What does a binder do with a tryptophan that sits out in a loop, flanked by serines, near the end of a small helical protein? That residue is the landmark of this site. The target is a helix-turn-helix transcriptional regulator from Bacillaceae, and the binder is a nanobody. Nothing here is measured: the complexes are modelled, and every binding outcome is a prediction drawn from those models.

Target sequence: MSNKGMDRINTAIGDFGGLLRDYRLEHHLSLQDLSEIVGYSPSYIWRIEKNKRFPELETRMKILISLWSMEDIYMYLQEIVSKESNAG
Starting nanobody: QVQLQESGGGLVQPGGSLRLSCAASGFTFLIPIMRWYRQAPGEEREFVAFIIVGSGRTNYADSVKGRFTISRDNGKNTLYLQMNSLKPEDTAVYFCVAKALGLRDSWGQGTQVTVSS

A model of the two together, with the target as the first chain:
Amino acid sequence: MSNKGMDRINTAIGDFGGLLRDYRLEHHLSLQDLSEIVGYSPSYIWRIEKNKRFPELETRMKILISLWSMEDIYMYLQEIVSKESNAG
Amino acid sequence: QVQLQESGGGLVQPGGSLRLSCAASGFTFLIPIMRWYRQAPGEEREFVAFIIVGSGRTNYADSVKGRFTISRDNGKNTLYLQMNSLKPEDTAVYFCVAKALGLRDSWGQGTQVTVSS
Repeated sequence: MSNKGMDRINTAIGDFGGLLRDYRLEHHLSLQDLSEIVGYSPSYIWRIEKNKRFPELETRMKILISLWSMEDIYMYLQEIVSKESNAG
Repeated sequence: QVQLQESGGGLVQPGGSLRLSCAASGFTFLIPIMRWYRQAPGEEREFVAFIIVGSGRTNYADSVKGRFTISRDNGKNTLYLQMNSLKPEDTAVYFCVAKALGLRDSWGQGTQVTVSS
């Protein structure tokens, strides 16, 4: 349980596009369906998924609030801070 | 929190029909998507269908496509699943699922559907 949650958080940090694509496919959503859920255009979402666009943290949080609980988002933020403190 | 209450399950013969309902109450605004899942004995929960609340866009698992129809009553926060041409394989507990922004998925307690001769 905790390992699965941390794996998802680590993916969101290291490959946000991959996280988003995995979520969309797991939940049987088209780009248009996800567009309507998160409030960003299908082409913008596609560019994120293909790693052609790297949204800043604020945009990532706006997307994640539709996908995750606030508890998961808080853990995501804590892990980002921890990795920045440990990375040089 | 969103509270979900399913109804309409029961025992039906193969080829029969049932209509499931799910009443949503509590803090129900900002729910972009509602879903039906099902769980057969000894199996993991399985996606059945979803509806996007704003547009009405839908999708279905291949195993139910053409036989099941998901719909929603915009005025009453009620989700439906019309199930036609029921097969024994459709026997399961059916769950209504909704996610409000920033909250975990809310699941109803489920309603039993049994398709048996």

The tryptophan is the target's W68. Around it lie I65, S66, L67 and S69, then the acidic E71 and D72. Across the site, a helix offers D33, E36 and I37, with H28 and S30 just before it. In the starting model, the binder's CDR3 covers the tryptophan loop: K99 hydrogen-bonds to its backbone, G102 pairs backbone to backbone with I65 and M70, and R104 forms a salt bridge with D72. CDR2 covers the helix through F50, I52, S55 and R57. Each step tests a pair of replacements on the running best, and a pair is carried forward only if it is predicted to bind better.

Q: Take I33V in CDR1 and R57Y in CDR2. The old I33 packs against the target's I37. The old R57 hydrogen-bonds to S30, lies against Q32 and forms a salt bridge with D33. Is this pair harmful or helpful?
A: Harmful, apparently, and by a wide margin in the prediction; the running best stays. The model settles on no trustworthy arrangement, so there are no new contacts to read. A likely factor is charge: tyrosine cannot form arginine's salt bridge with D33.

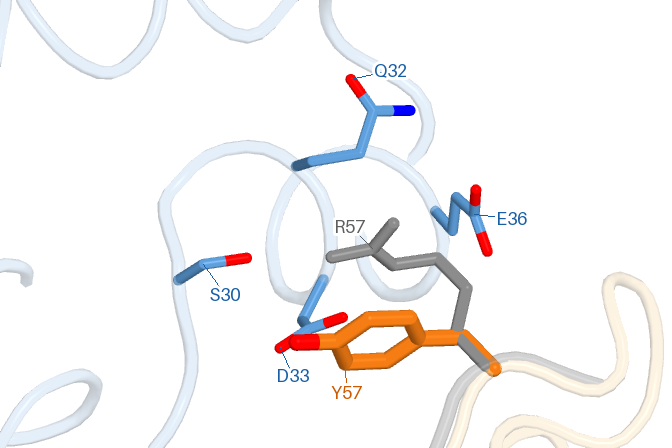
R57Y laid onto the earlier design's pose, near the target's S30, Q32, D33 and E36, with the old side chain gray, the new one orange and the target blue. Throughout, dashed lines are the polar contacts of just the one model drawn; the text goes by what most predictions agree on, which may be fewer bonds.

Q: Now R57K, from the same arginine and its same contacts, with L103I in CDR3, where the old leucine only grazes the target's W68 and S69. Does this pair damage binding to the target?
A: It does; binding is predicted to suffer, and the running best stays. K57 keeps the hydrogen bond to S30 and the salt bridge with D33, while I103 grazes the same residues as before. What goes missing is the contact with Q32, so positive charge alone may not replace arginine's broader side chain.

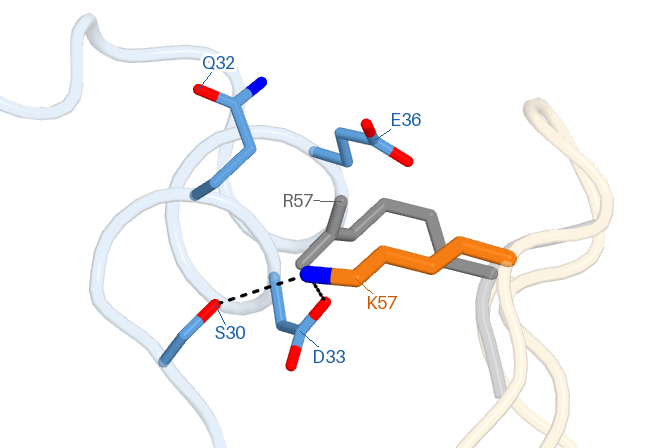
R57K beside the target's S30, Q32, D33 and E36.

Q: Both replacements now fall in CDR3: L101F, where leucine packs on the target's S66, and R104N, where arginine rests on S69 and pairs with D72. Does the change make this binder stickier to the target?
A: No, less sticky by prediction, so neither is carried forward. F101 reaches I65 as well as S66, and N104 hydrogen-bonds to S69. The salt bridge with D72 is gone, and that lost charge pairing is a plausible cost, though the pair cannot be separated.

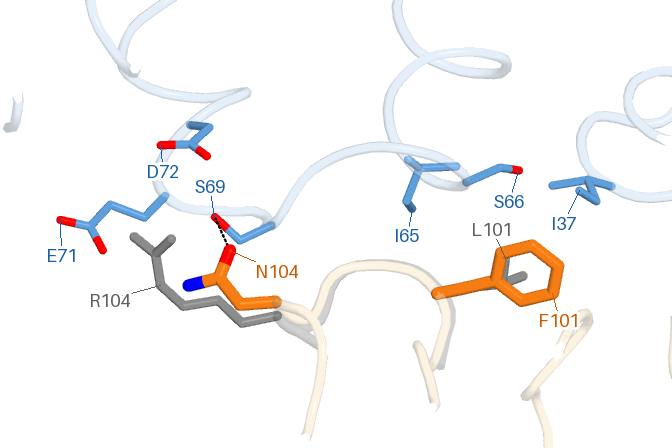
L101F and R104N near the target's I37, I65, S66, S69, E71 and D72.

Q: Position 101 again, with L101Y replacing the leucine that packs on S66, together with L103M, where the old leucine only skims W68 and S69. What is the expected binding outcome?
A: Probably improved binding, and the pair becomes the running best. Y101 packs on the target's I65 and S66 and hydrogen-bonds to the backbone of I37, while M103 still only skims the loop. The tyrosine's mix of ring and polar group may help, although the two replacements arrive together.

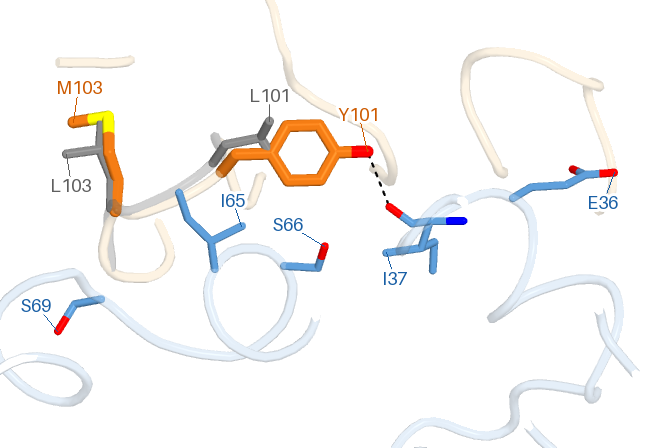
L101Y and L103M near the target's E36, I37, I65, S66 and S69.

Q: The running best now carries Y101 and M103. G102L alters the glycine whose backbone bonds with the target's I65 and M70, and M103L restores leucine at a position that hardly meets W68 and S69. Does the pair confer improved recognition of the target?
A: No, recognition is predicted to worsen badly, and the running best stays. L102 keeps the backbone pairing and adds packing on I65, but K99 loses its hydrogen bond to the I65 backbone and Y101 loses its packing there. The added bulk may be crowding its neighbors.

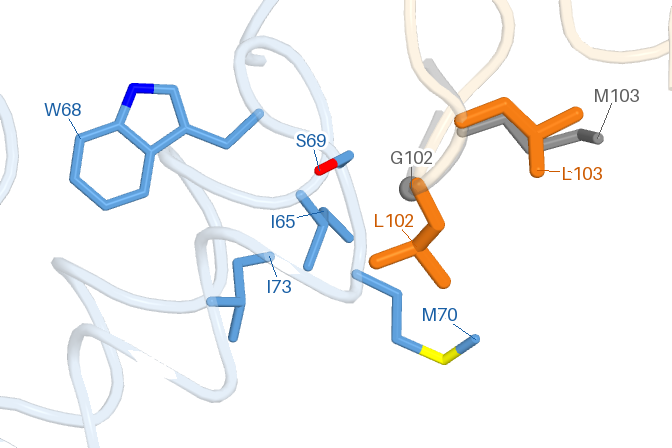
G102L and M103L near the target's I65, W68, S69, M70 and I73.

Q: P32L in CDR1 replaces a proline that packs on the target's I37. K99L in CDR3 replaces a lysine that hydrogen-bonds to the backbone of I65 and W68 and lies against L67 and W68. Harmful or helpful?
A: Harmful, apparently, with a large predicted loss; the running best stays. L32 shifts to S66, L99 only brushes Y23, S66 and L67, and Y101 drops its hydrogen bond to the I37 backbone. Leucine cannot make lysine's polar contacts with the loop, which may matter here.

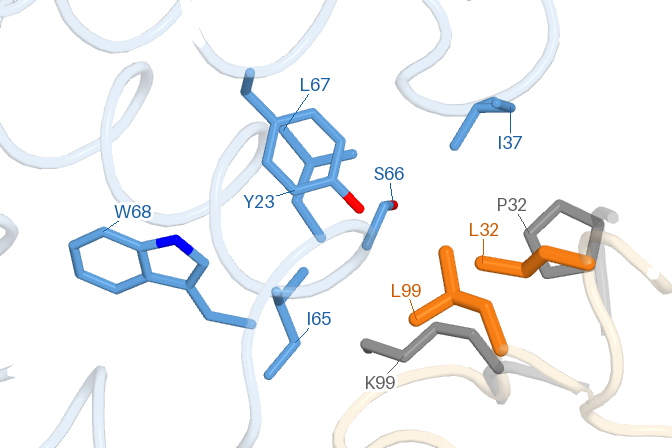
K99L and P32L near the target's Y23, I37, I65, S66, L67 and W68.

Q: K99L returns, removing the same lysine contacts on the tryptophan loop, now beside G102L, at the glycine paired with I65 and M70. Does this damage binding to the target?
A: It does; binding is predicted to suffer heavily, and neither replacement is kept. The model offers no dependable placement, so the new contacts are unknown. Losing a polar side chain and adding bulk beside it are both reasonable suspects.

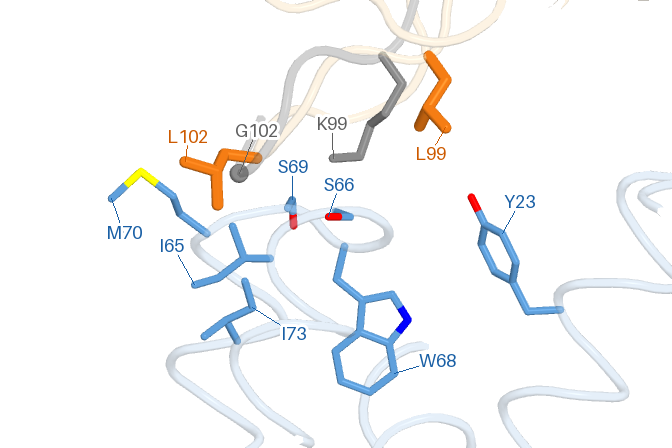
G102L and K99L near the target's Y23, I65, S66, W68, S69, M70 and I73.

Q: In CDR2, R57S replaces an arginine that now packs on the target's Q32 and E36 and pairs with D33. In CDR3, Y101I replaces the tyrosine that packs on I65 and S66 and bonds to the I37 backbone. Does the binder become stickier to the target?
A: No, far less sticky by prediction; the running best stays. S57 manages a hydrogen bond to D33, and I101 still packs on I65 and S66. The binder's I52 and S55 now pack on E36, but S55 loses its hydrogen bond there. The loss of arginine's charge and tyrosine's polar group may both contribute.

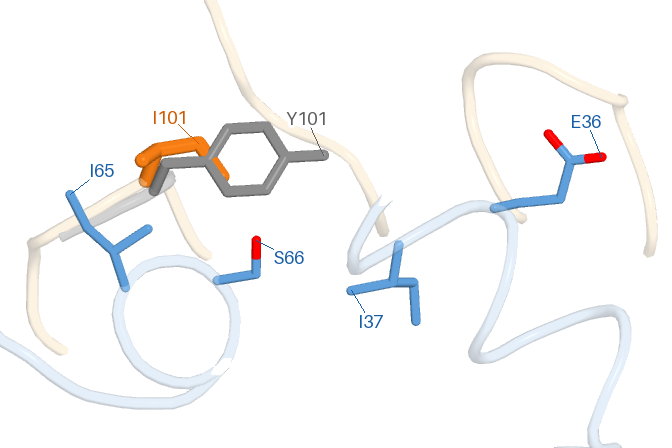
Y101I near the target's E36, I37, I65 and S66.

Q: Y101V removes the same tyrosine contacts with I65, S66 and the I37 backbone, while G102V changes the glycine paired with I65 and M70. What is the expected binding outcome?
A: Probably much diminished binding, and the running best stays. V102 keeps the backbone pairing and packs on I65 and M70, yet V101 hardly meets I65 and S66. Valine is probably too small to do tyrosine's work.

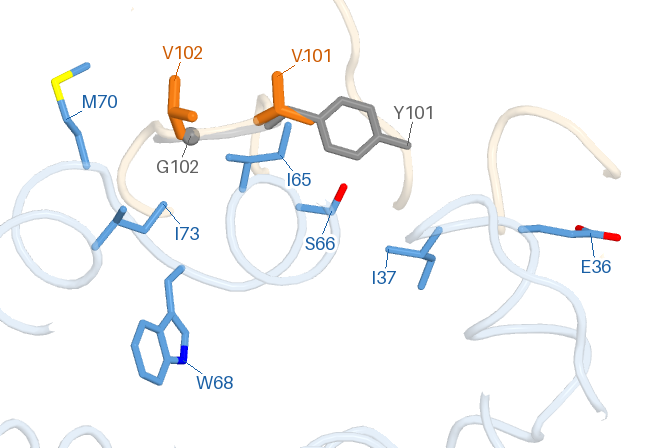
G102V and Y101V near the target's E36, I37, I65, S66, W68, M70 and I73.

Q: F50V in CDR2 replaces a phenylalanine packed on the target's H28, L29 and D33. Y101F keeps the ring at 101 but removes the hydroxyl, where tyrosine touches I65, S66 and the I37 backbone. Does the pair confer improved recognition of the target?
A: No, recognition is predicted to worsen greatly; nothing is carried forward. V50 only brushes H27 and H28, and F101 packs on S66 alone. The binder's R35 gains a hydrogen bond to H27, but K99 loses those to the I65 and W68 backbones. Valine's smaller surface at 50 is one likely weakness.

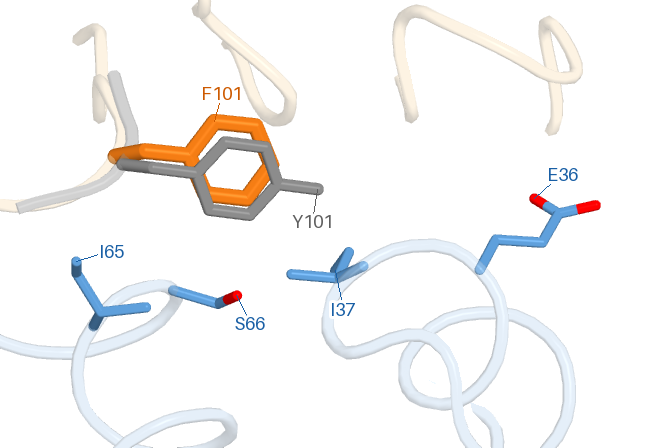
Y101F near the target's E36, I37, I65 and S66.

Q: R35L in CDR1 replaces an arginine that only grazes the target's Y23 and H27, and Y101T replaces the tyrosine resting on I65 and S66 and bonded to the I37 backbone. Harmful or helpful?
A: Harmful, apparently, and strongly so in the prediction; the running best stays. The modelled placement is too uncertain to give new contacts. Threonine keeps a hydroxyl but loses the aromatic ring, a plausible reason for the drop.

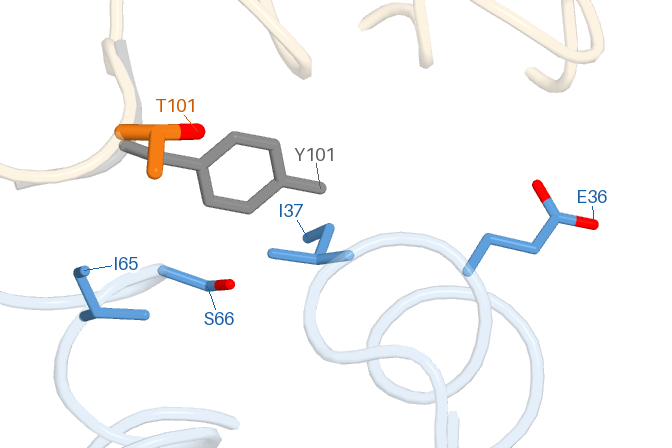
Y101T near the target's E36, I37, I65 and S66.

Q: I52H in CDR2 replaces an isoleucine packed on the target's I37. Y101N replaces the tyrosine that touches I65, S66 and the I37 backbone. Does the pair damage binding to the target?
A: It does; binding is predicted to suffer severely, so both are dropped. Again the model commits to no clear pose. Histidine is more polar than isoleucine and may suit the greasy I37 poorly, while asparagine lacks tyrosine's ring.

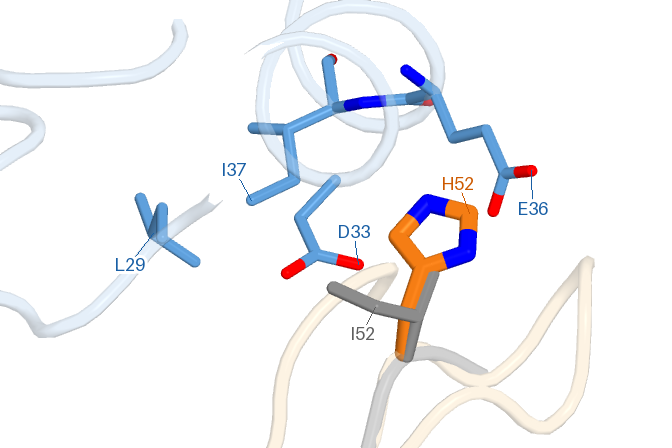
I52H laid onto the earlier design's pose, near the target's L29, D33, E36 and I37.

Q: R35L comes back, at the arginine that grazes Y23 and H27, this time with F50S, at the phenylalanine packed on H28, L29 and D33. Is the binder stickier to the target?
A: No, much less sticky by prediction; the running best stays. Neither new residue holds a steady contact. The binder's I52 moves from I37 to E36, and R57 gains a salt bridge with E36 and a hydrogen bond to the Q32 backbone, while I33 loses I37 and K99 loses the I65 backbone. Serine is probably too small and polar to replace phenylalanine.

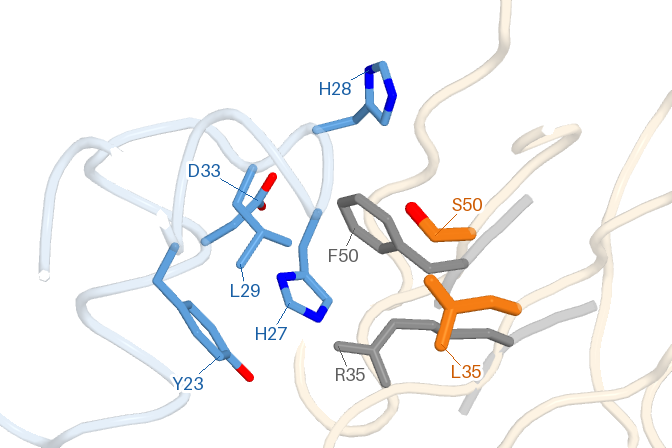
F50S and R35L near the target's Y23, H27, H28, L29 and D33.

Q: F50Y adds only a hydroxyl to the ring packed on H28, L29 and D33, while Y101G strips away the side chain that meets I65, S66 and the I37 backbone. What is the expected binding outcome?
A: Probably far weaker binding, and the running best stays. No reliable pose emerges, so no contacts can be compared. Glycine has no side chain to cover I65, which may be enough to explain much of the loss.

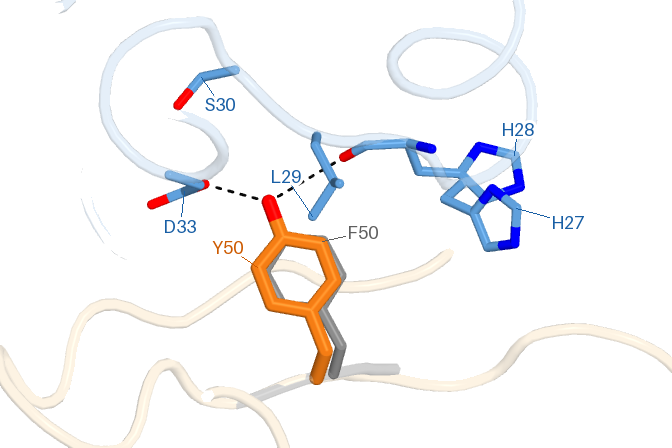
F50Y near the target's H27, H28, L29, S30 and D33.

Q: R35L appears once more, at the arginine grazing Y23 and H27, now with I52L, at the isoleucine packed on I37. Does the pair confer improved recognition of the target?
A: No; recognition is predicted to be about unchanged, and the running best stays. L35 has no steady contact. L52 packs on D33, E36 and I37, and the backbones of the binder's G54 and S55 hydrogen-bond to E36. K99, however, loses its hydrogen bonds to the I65 and W68 backbones and its packing on L67. Gains on the helix may offset losses at the loop.

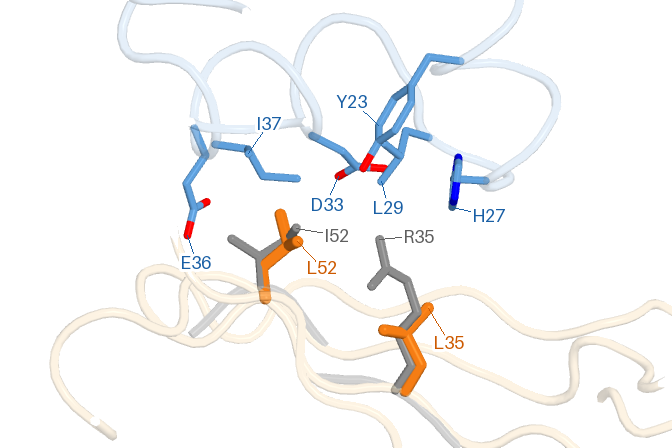
I52L and R35L near the target's Y23, H27, L29, D33, E36 and I37.

Q: R35Q replaces the arginine that skims Y23 and H27, and F50Y again alters the phenylalanine packed on H28, L29 and D33. Harmful or helpful?
A: Harmful, apparently, with a large predicted drop; neither is kept. The model gives no pose worth trusting. The added hydroxyl at 50 may fit poorly against a largely nonpolar contact, but glutamine at 35 shares the suspicion.

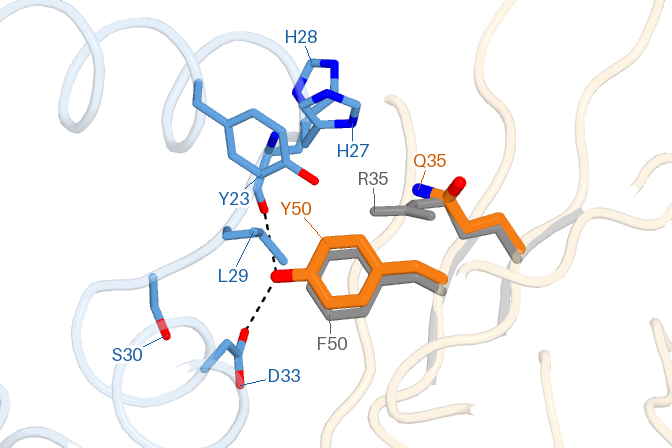
F50Y and R35Q near the target's Y23, H27, H28, L29, S30 and D33.

Q: P32L returns without K99L, replacing the proline packed on I37. Its partner is M103L, at the methionine that barely reaches W68 and S69. Does the pair damage binding to the target?
A: It doesn't; binding is predicted to improve, and the pair becomes the running best. L32 packs on S66, L103 still just reaches the loop, and K99 gains a hydrogen bond to the S66 backbone. Yet K99 loses the I65 backbone, Y101 loses the I37 backbone and I33 loses I37. These contacts do not clearly explain the gain.

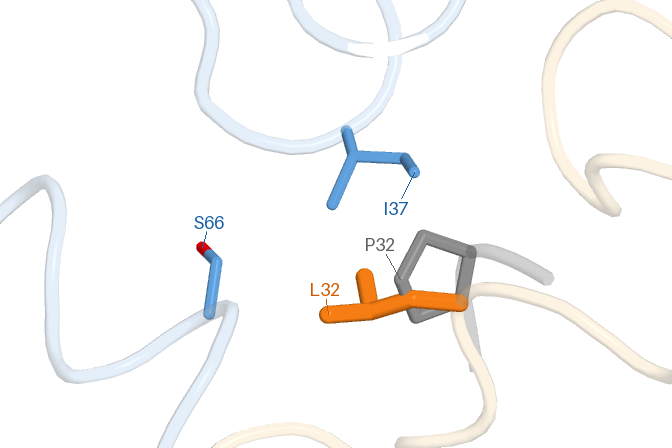
P32L near the target's I37 and S66.

Q: K99E reverses the charge of a lysine that hydrogen-bonds to the S66 and W68 backbones and packs on L67 and W68. Y101R replaces a tyrosine now packed on I65. Is the binder stickier to the target?
A: No, far less sticky by prediction; the running best stays. E99 hydrogen-bonds to Y23 and H27 instead, and R101 packs on I65 and bonds to S66. The binder's I33 regains I37 and R35 bonds to the H27 backbone, but I52 loses I37. The new negative charge probably cannot replace lysine's hold on the tryptophan loop.

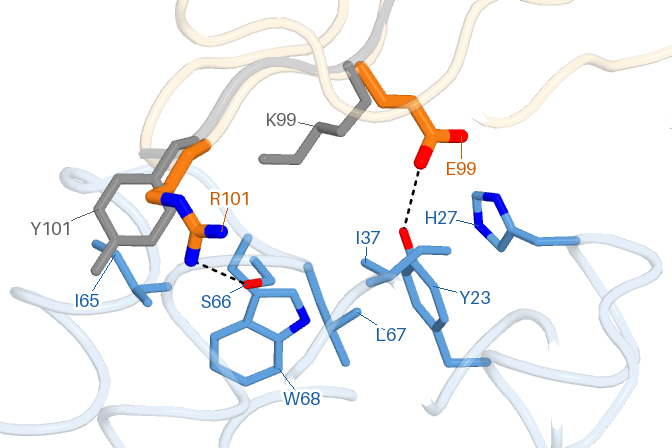
K99E and Y101R near the target's Y23, H27, I37, I65, S66, L67 and W68.

The last running best is the overall best. It differs from the start by P32L and L101Y, since position 103 is leucine again, and it is predicted to bind far better than the start.

Final design: QVQLQESGGGLVQPGGSLRLSCAASGFTFLILIMRWYRQAPGEEREFVAFIIVGSGRTNYADSVKGRFTISRDNGKNTLYLQMNSLKPEDTAVYFCVAKAYGLRDSWGQGTQVTVSS

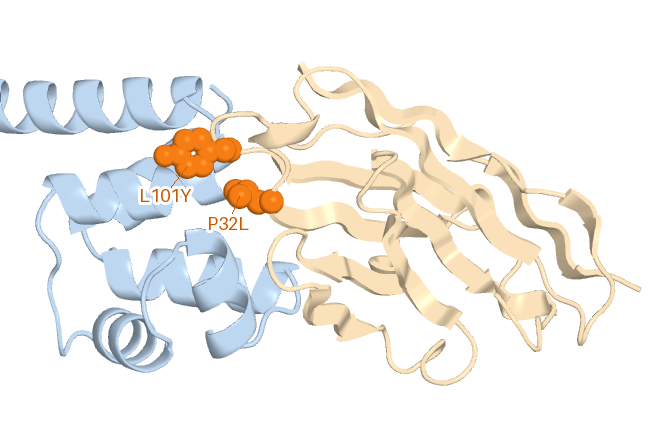
The whole final complex, with the target pale blue, the binder pale orange and the side chains that differ from the start shown as orange spheres.

So what does this target want from a binder? The predictions favor two anchored patches. On the helix, keep arginine at 57 for D33 and its neighbors; lysine, serine and tyrosine all fare worse, though always in company. Keep phenylalanine at 50, where valine, serine and even tyrosine appear only in losing pairs. Position 52 favors a greasy side chain: leucine is tolerated, while histidine appears in a poor pair.

On the tryptophan loop, keep lysine at 99, because leucine and glutamate both accompany large losses. Keep glycine at 102, where added bulk does badly even when the backbone pairing survives. Tyrosine is the best choice seen at 101, with ring and hydroxyl together, although its bond to the I37 backbone is not essential, as the final design lacks it. Arginine at 104 suits the acidic E71 and D72, on the evidence of a single paired test.

Leucine at 32 looks favorable beside lysine 99, for reasons the contacts leave open. Positions 35 and 103 seem more forgiving: leucine at 35 is tolerated in one pair, and leucine and methionine at 103 both occur in improved designs. Above all, avoid trading away the positive charges that face this target, or crowding the glycine beside its tryptophan loop.